Designing a minibinder against TorD

The target is TorD from Bowdeniella, a chaperone involved in maturing the molybdoenzyme TorA. The site is a helical surface bordered by loops, with small nonpolar residues at its centre and polar ones around them. Every structure and binding effect described here is predicted by computation, not measured.

Target sequence: MSLTPVTHSLADLARPLATLAAMYLAEPSDNQIAYLRNPDLTSRWPLSGPIFQRGAALVVESALARETREKICSDYHRQLAPEIKLSAQPLARQHLDLTLDELVTTFSSHDALIDTNLPADHLGVILSAIATLAGGNRDRVARAWSHQYLGTWAAEACEQMALRSATMFYQGVFTLTAALIEDLISETR

Starting binder, 64 residues in three helices: MKEELSIQEYRQKYVVKLATNIAKRTAKSSSFDPFDAIEFIKFFADDEEETEEIKEEVKEENKK

Structure prediction before any mutation:
Amino acid sequence: MSLTPVTHSLADLARPLATLAAMYLAEPSDNQIAYLRNPDLTSRWPLSGPIFQRGAALVVESALARETREKICSDYHRQLAPEIKLSAQPLARQHLDLTLDELVTTFSSHDALIDTNLPADHLGVILSAIATLAGGNRDRVARAWSHQYLGTWAAEACEQMALRSATMFYQGVFTLTAALIEDLISETR
Amino acid sequence: MKEELSIQEYRQKYVVKLATNIAKRTAKSSSFDPFDAIEFIKFFADDEEETEEIKEEVKEENKK
């Protein structure tokens, strides 16, 4: 006799997902940087383990080091903006055999495609689509997208982007993202 | 002249929309602190009107 696995709600991950997606979707504002740097807020995220704690520490260290928004946005432009080189890209097409039309159709059919000028396979767009569904009656779809579009590549890609970051802020963002993705695809979540 | 959005202002507009929609949806979650929703939108939106809308929704929920 097999037991039916318990699938936990993604409700508590919706805001963490949206927070991290925002760091990929646009140059972060001073307010957004301050929000992620606040340990009282990230300590309430339902994540644990050494990868998460490392990422949380890095964004706090960014504040202690007084990293400027200009330097943080330089990392964004170098690694995440559409004009970036393809060698360690946030684009799922670099890692998966898929088309943009597939993603546009899939995300639009659930009203989950953010209206941005980034391609639909950009990690920020994928995270925003998952965040849009998290915590509703569509958690099963959100988990399926996490496995299908992120599960094989995105945590490792985040590790590579963290290694190439000049700021502790973006090292932290990428490390937190890796921890969140591992949690999303975990059977125990 | 016409108001035009830079690429980054355009992207921020939709980041703010995403954050606002998620904050409103999750403000009533049983495992969720409603003040986290207010703080989330305050830092992401920097928009007093949207922040006050969320505060009002939290107040109405607490009157139940």

Each round mutates the parent, the best design so far, and is compared with it. Mutations are always in the binder, and the residues they contact are always the target's.

Round 1. What does A19G/K63A do? Neither Ala19 in helix 1 nor Lys63 in helix 3 steadily touches the target. Result: The variant is a much poorer predicted binder, with no reliable pose. Contacts do not explain this, though a flexible glycine may destabilize helix 1.

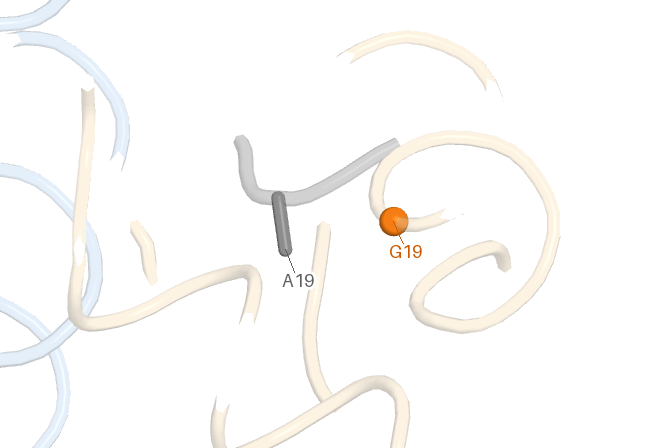
A19G overlaid on the parent's pose, with no target residue near enough to draw; close-ups show old side chains gray, new ones orange and target residues blue. In every panel, a dashed line is a polar contact in that particular model; the discussion ignores those that don't recur across predictions.

Round 2. How does Y14F/R25Q/D36H/F44M fare? In helix 1, Tyr14 meets Ile114 and hydrogen-bonds to Asp115, while Arg25 bonds to the Thr132 backbone. In helix 2, Asp36 forms a salt bridge with Arg44, and Phe44 rests on Thr19, Ala22, Met23, Gln32 and Tyr35. Result: This is a better predicted binder and becomes the parent. Phe14 spreads across Leu25 and the Leu113–Thr116 loop, Gln25 touches Gly135, and His36 leans on Arg44. Met44 gives up Ala22 and Met23 but gains a backbone hydrogen bond to Gln32. Broader nonpolar contact at 14 may help, though no mutation can be credited alone.

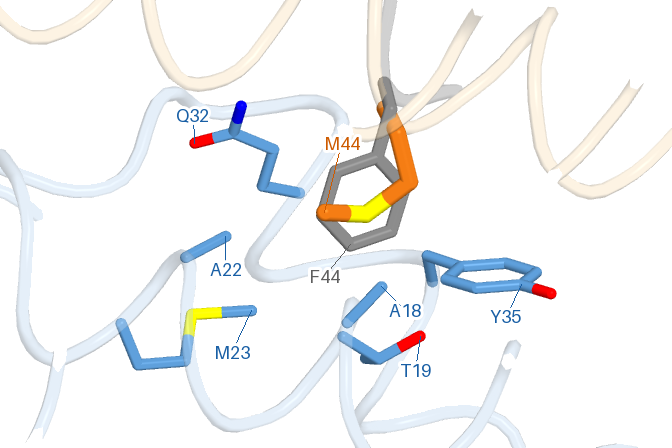
F44M beside target Thr19, Ala22, Met23, Gln32 and Tyr35.

Round 3. What follows from F14Y/E39M? Phe14 lies against Leu25 and the Leu113–Thr116 loop; Glu39, in helix 2, touches Tyr35 and pairs with Arg44. Result: A poorer predicted binder emerges. Tyr14 keeps only Ile114 and Asp115, and Met39 loses the salt bridge. Tyrosine's hydroxyl may keep the ring from settling against the leucines.

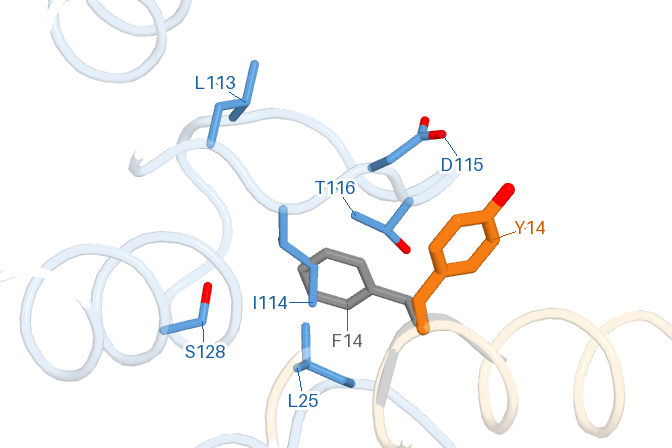
F14Y with target Leu25 and Leu113–Thr116.

Round 4. What about F32I/E39R? Phe32, in a binder loop, contacts Ala11 and Asp12, and Glu39 pairs with Arg44. Result: Predicted binding is essentially unchanged, so the parent stays. Ile32 retains Ala11, while Arg39 only grazes Tyr35 and Asn38. The salt bridge seems dispensable, which points toward position 14 as the problem in round 3.

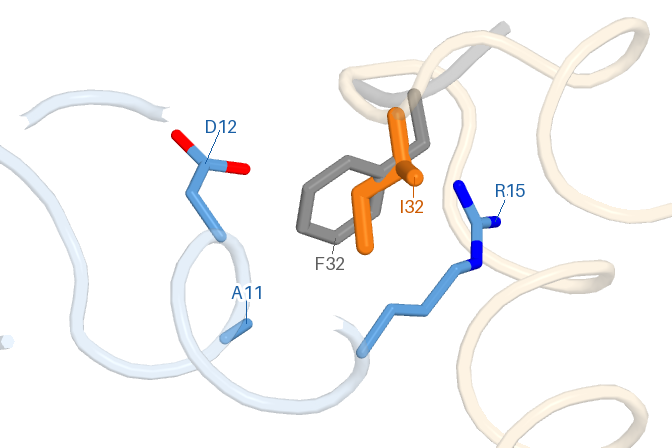
F32I near target Ala11, Asp12 and Arg15.

Round 5. What does Y10F/F14W/K17M/F40N bring? Along helix 1, Tyr10 touches Thr116 and Asn117, Phe14 covers Leu25 and Leu113–Thr116, and Lys17 brushes Leu113. Phe40, in helix 2, sits on Arg15, Ala18 and Tyr35. Result: It yields a much poorer predicted binder that lacks a dependable pose. Tryptophan may be too bulky at 14, or asparagine too small and polar at 40.

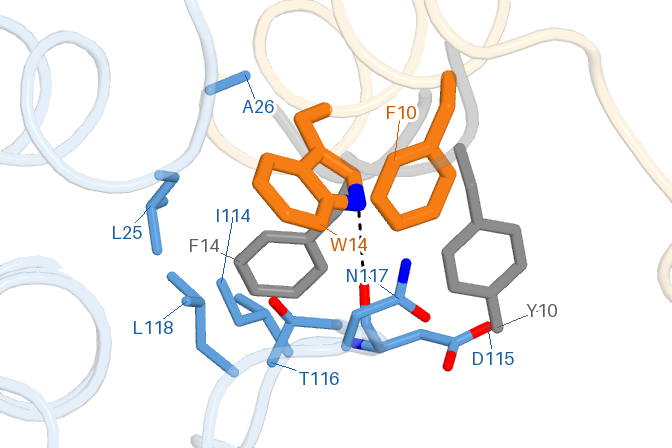
F14W and Y10F by target Leu25 and Ile114–Leu118.

Round 6. How does helix 1 respond to R11E/Q12M/F14H/I22M? Arg11 lies along Leu25, Ala26 and Leu118, hydrogen-bonds to Tyr76 and Asn117, and pairs with Glu83. Gln12 bonds to Gln32 and the Glu27 backbone. Phe14 covers Leu25 and Leu113–Thr116, while Ile22 nestles among Ala14, Arg15, Ala18 and Ala131. Result: The design is a far poorer predicted binder, and its placement is uncertain. Repulsion between the new glutamate and target Glu83 is one plausible cause among several.

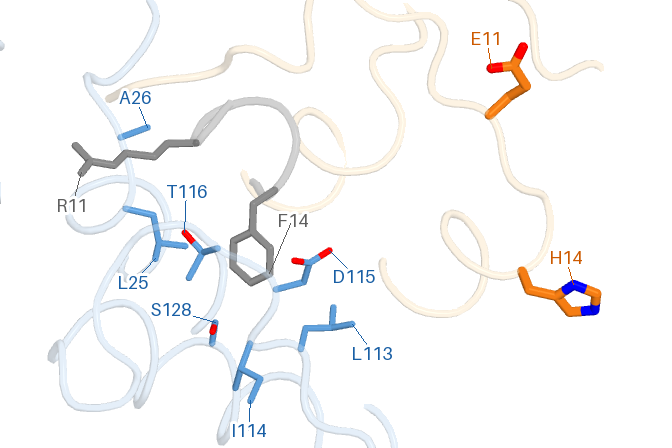
R11E and F14H overlaid on the parent's pose, near target Leu25, Ala26 and Leu113–Thr116.

Round 7. What happens with F40Y/D46L? Phe40 sits on Arg15, Ala18 and Tyr35, and Asp46, in the loop after helix 2, hydrogen-bonds to Asn31. Result: No trustworthy pose is found for this much poorer predicted binder. The added hydroxyl may crowd a snug site, and leucine's side chain cannot hydrogen-bond; either could matter.

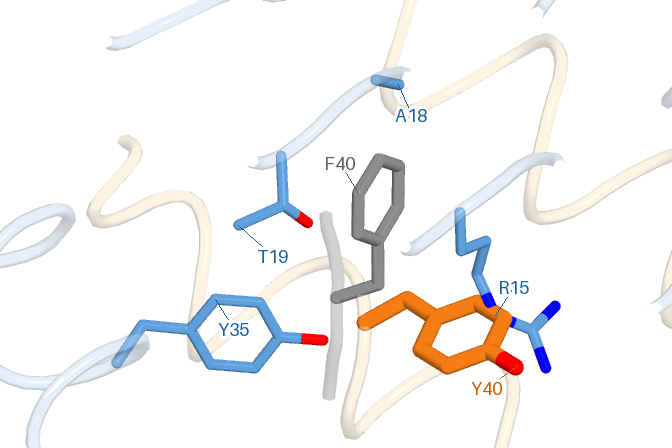
F40Y overlaid on the parent's pose, with target Arg15, Ala18, Thr19 and Tyr35.

Round 8. Where does S29R/A37I lead? Ser29, in the loop after helix 1, has no lasting contact, and Ala37 in helix 2 skims Arg15. Result: The pair makes a better predicted binder, the new parent. Arg29 reaches Ala11 and hydrogen-bonds to Asn137, whereas Ile37 still only skims Arg15. Arginine's long reach to the rim of the site is the likelier explanation.

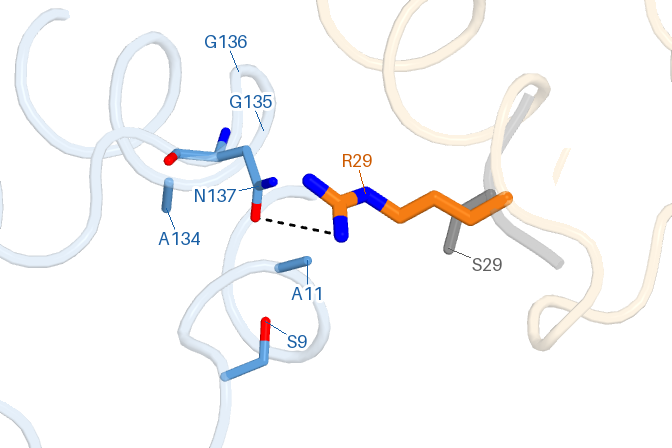
S29R with target Ala11, Gly135, Gly136 and Asn137.

Round 9. What is the effect of Q8H/F40I? Gln8, early in helix 1, hydrogen-bonds to Tyr76 and the Glu27 backbone; Phe40 rests on Arg15, Ala18 and Tyr35. Result: This variant is a much poorer predicted binder. His8 touches Glu27 without either bond, and Ile40 keeps only Arg15. Binder Ile22 and Thr26 also lose their hold on Arg15. Isoleucine probably cannot span the surface that the flat ring covers.

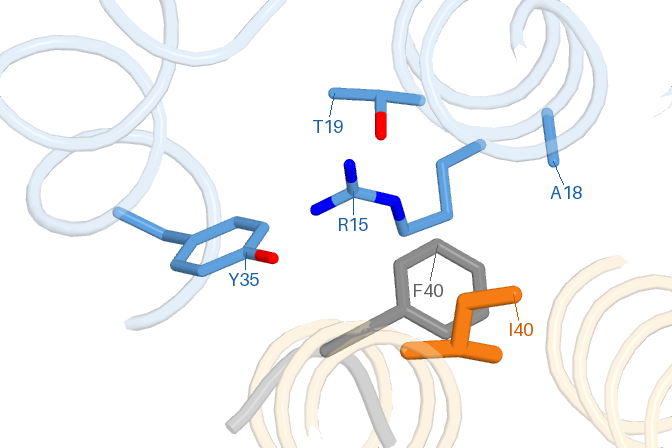
F40I among target Arg15, Ala18, Thr19 and Tyr35.

Round 10. How does Q8L/Q25N compare? Gln8 bonds to Tyr76 and Glu27, while Gln25 touches Gly135 and bonds to the Gly136 backbone. Result: It comes out a poorer predicted binder. Both new side chains make only glancing contact, and binder Arg11 lets go of Glu83, Asn117 and Leu118. Leucine lacks glutamine's amide, and asparagine's may fall short of the target backbone.

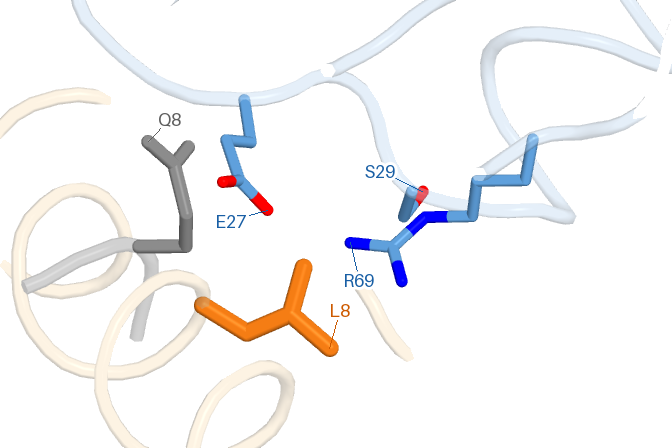
Q8L, with the parent overlaid on the new pose, near target Glu27, Ser29 and Arg69.

Round 11. What does Q12Y/I37Q change? Gln12 rests on Ala26 and bonds to Gln32 and the Glu27 backbone; Ile37 skims Arg15. Result: The change gives a poorer predicted binder. Tyr12 keeps the Glu27 bond but trades Gln32 for Arg69, and Gln37 bonds to Arg15. Binder Gln8 loses packing against Tyr76, and Arg11 loses Asn117 and Leu118, so the larger ring may be nudging helix 1 out of place.

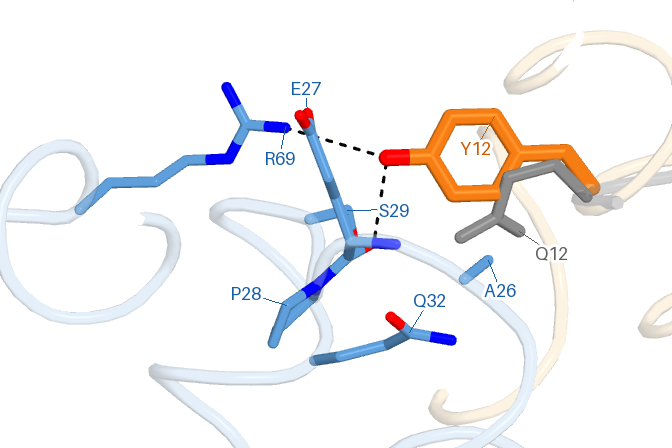
Q12Y with target Ala26, Glu27, Gln32 and Arg69.

Round 12. What comes of I7P/E50I? Ile7, near the start of helix 1, touches Glu83, and Glu50 in helix 3 has no steady partner. Result: A better predicted binder takes over as parent. The Pro7 backbone hydrogen-bonds to Asn117, binder Gln8 gains His77, and Gln25 bonds to the Thr132 backbone. Proline often suits a helix's first turn and may seat this end better. Ile50 stays clear of the target, but an indirect contribution remains possible.

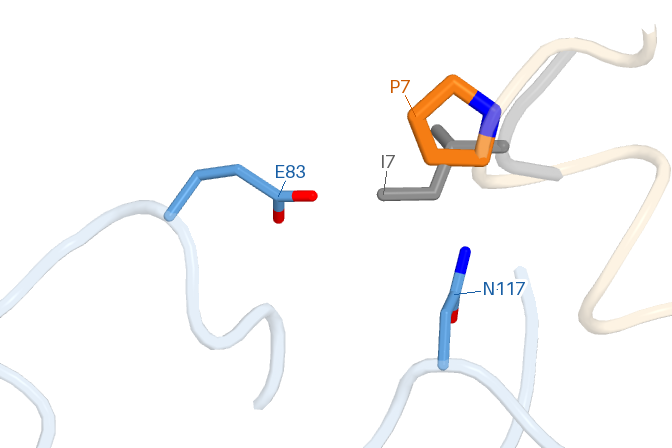
I7P beside target Glu83 and Asn117.

Round 13. How does R11Q/E39D/F40W/M44L perform? Arg11's partners include Tyr76, Pro82, Glu83, Asn117 and Leu118. In helix 2, Glu39 pairs with Arg44, Phe40 sits on Arg15, Ala18 and Tyr35, and Met44 touches Thr19, Gln32 and Tyr35. Result: Together they make a far poorer predicted binder. Gln11 bonds to Asp115, Asn117 and the Leu25 backbone but loses Tyr76 and Glu83. Asp39 disengages, and Leu44 keeps only Gln32. Trp40 retains its predecessor's contacts and adds a bond to Thr19. Losing arginine's charge and reach is a likely contributor.

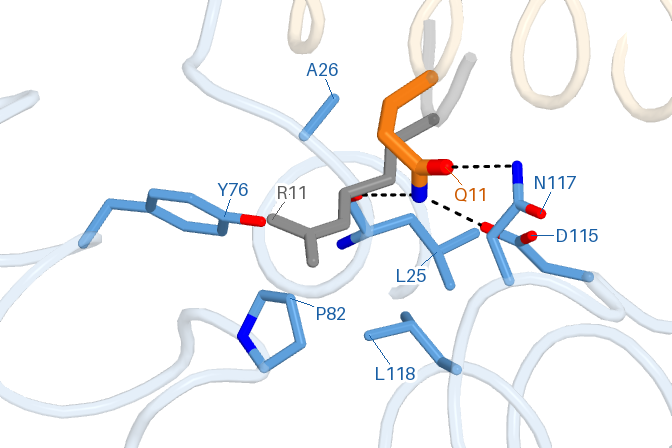
R11Q with target Leu25, Ala26, Tyr76, Asp115 and Asn117.

Round 14. What does Q25H/M44F produce? Gln25 touches Gly135 and bonds to the Thr132 backbone; Met44 meets Thr19 and Tyr35 and makes a backbone bond to Gln32. Result: The outcome is a poorer predicted binder. Phe44 regains Ala22 and Met23, yet both mutated positions lose their hydrogen bonds, and binder Ile22 slips off Ala18. Flexible side chains may fit here better than rigid rings.

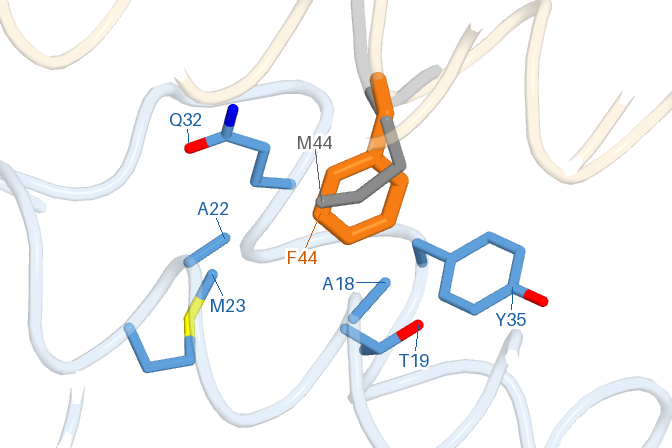
M44F against target Thr19, Ala22, Met23, Gln32 and Tyr35.

Round 15. What happens under R11H/E39Y? Arg11 bonds to Tyr76 and Asn117 and pairs with Glu83, while Glu39 engages Tyr35 and Arg44. Result: This is a poorer predicted binder, and its pose shifts. His11 keeps only Leu25 and Ala26, Tyr39 turns to Asp40 and Leu41, and binder Gln8 loses its bonds to Glu27 and Tyr76. Histidine, shorter and mostly neutral, probably cannot anchor this end as arginine does.

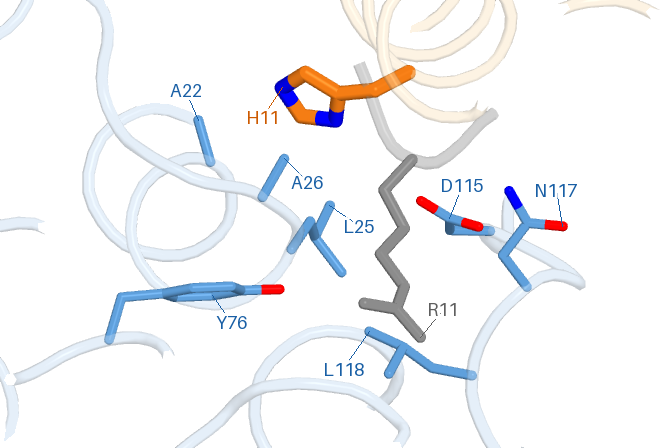
R11H with target Leu25, Ala26, Tyr76 and Asn117.

The best design is that of round 12, carrying I7P/Y14F/R25Q/S29R/D36H/A37I/F44M/E50I. It is a far better predicted binder than the start, with a confidently modelled interface.

Final sequence: MKEELSPQEYRQKFVVKLATNIAKQTAKRSSFDPFHIIEFIKFMADDEEITEEIKEEVKEENKK

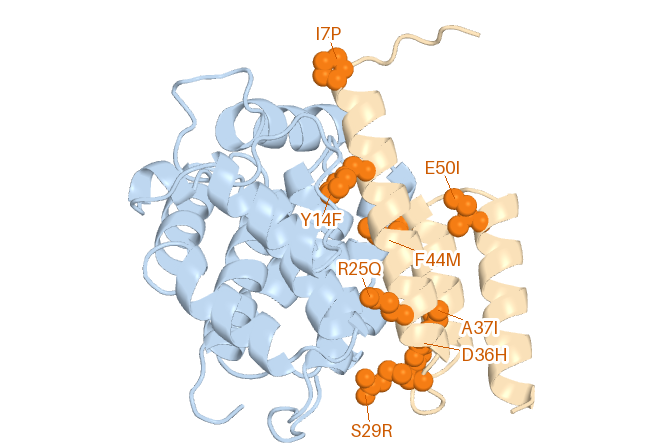
The final complex, with the target pale blue, the binder pale orange and side chains changed from the start as orange spheres.

What does this target want from a binder? Mutations always came in groups, so each preference is an inference. The predictions favor a polar anchor early in helix 1: Arg11 reaching target Tyr76, Glu83 and Asn117, flanked by Gln8 and Gln12 bonding to the Glu27 backbone, with proline at 7. They favor a nonpolar centre, with Phe14 against target Leu25 and Leu113–Thr116, and Phe40 against Arg15, Ala18 and Tyr35. Binder Val15, Leu18 and Ile22 cover the alanine-rich surface between. Toward the edges, long flexible side chains such as Gln25, Arg29 and Met44 are preferred, while positions 32 and 39 appear more forgiving.

The predictions argue against shortening, neutralizing or reversing the charge at 11, replacing the glutamines at 8, 12 or 25, and putting glycine in mid-helix at 19. They also discourage exchanging the phenylalanines at 14 and 40, even for other aromatic residues.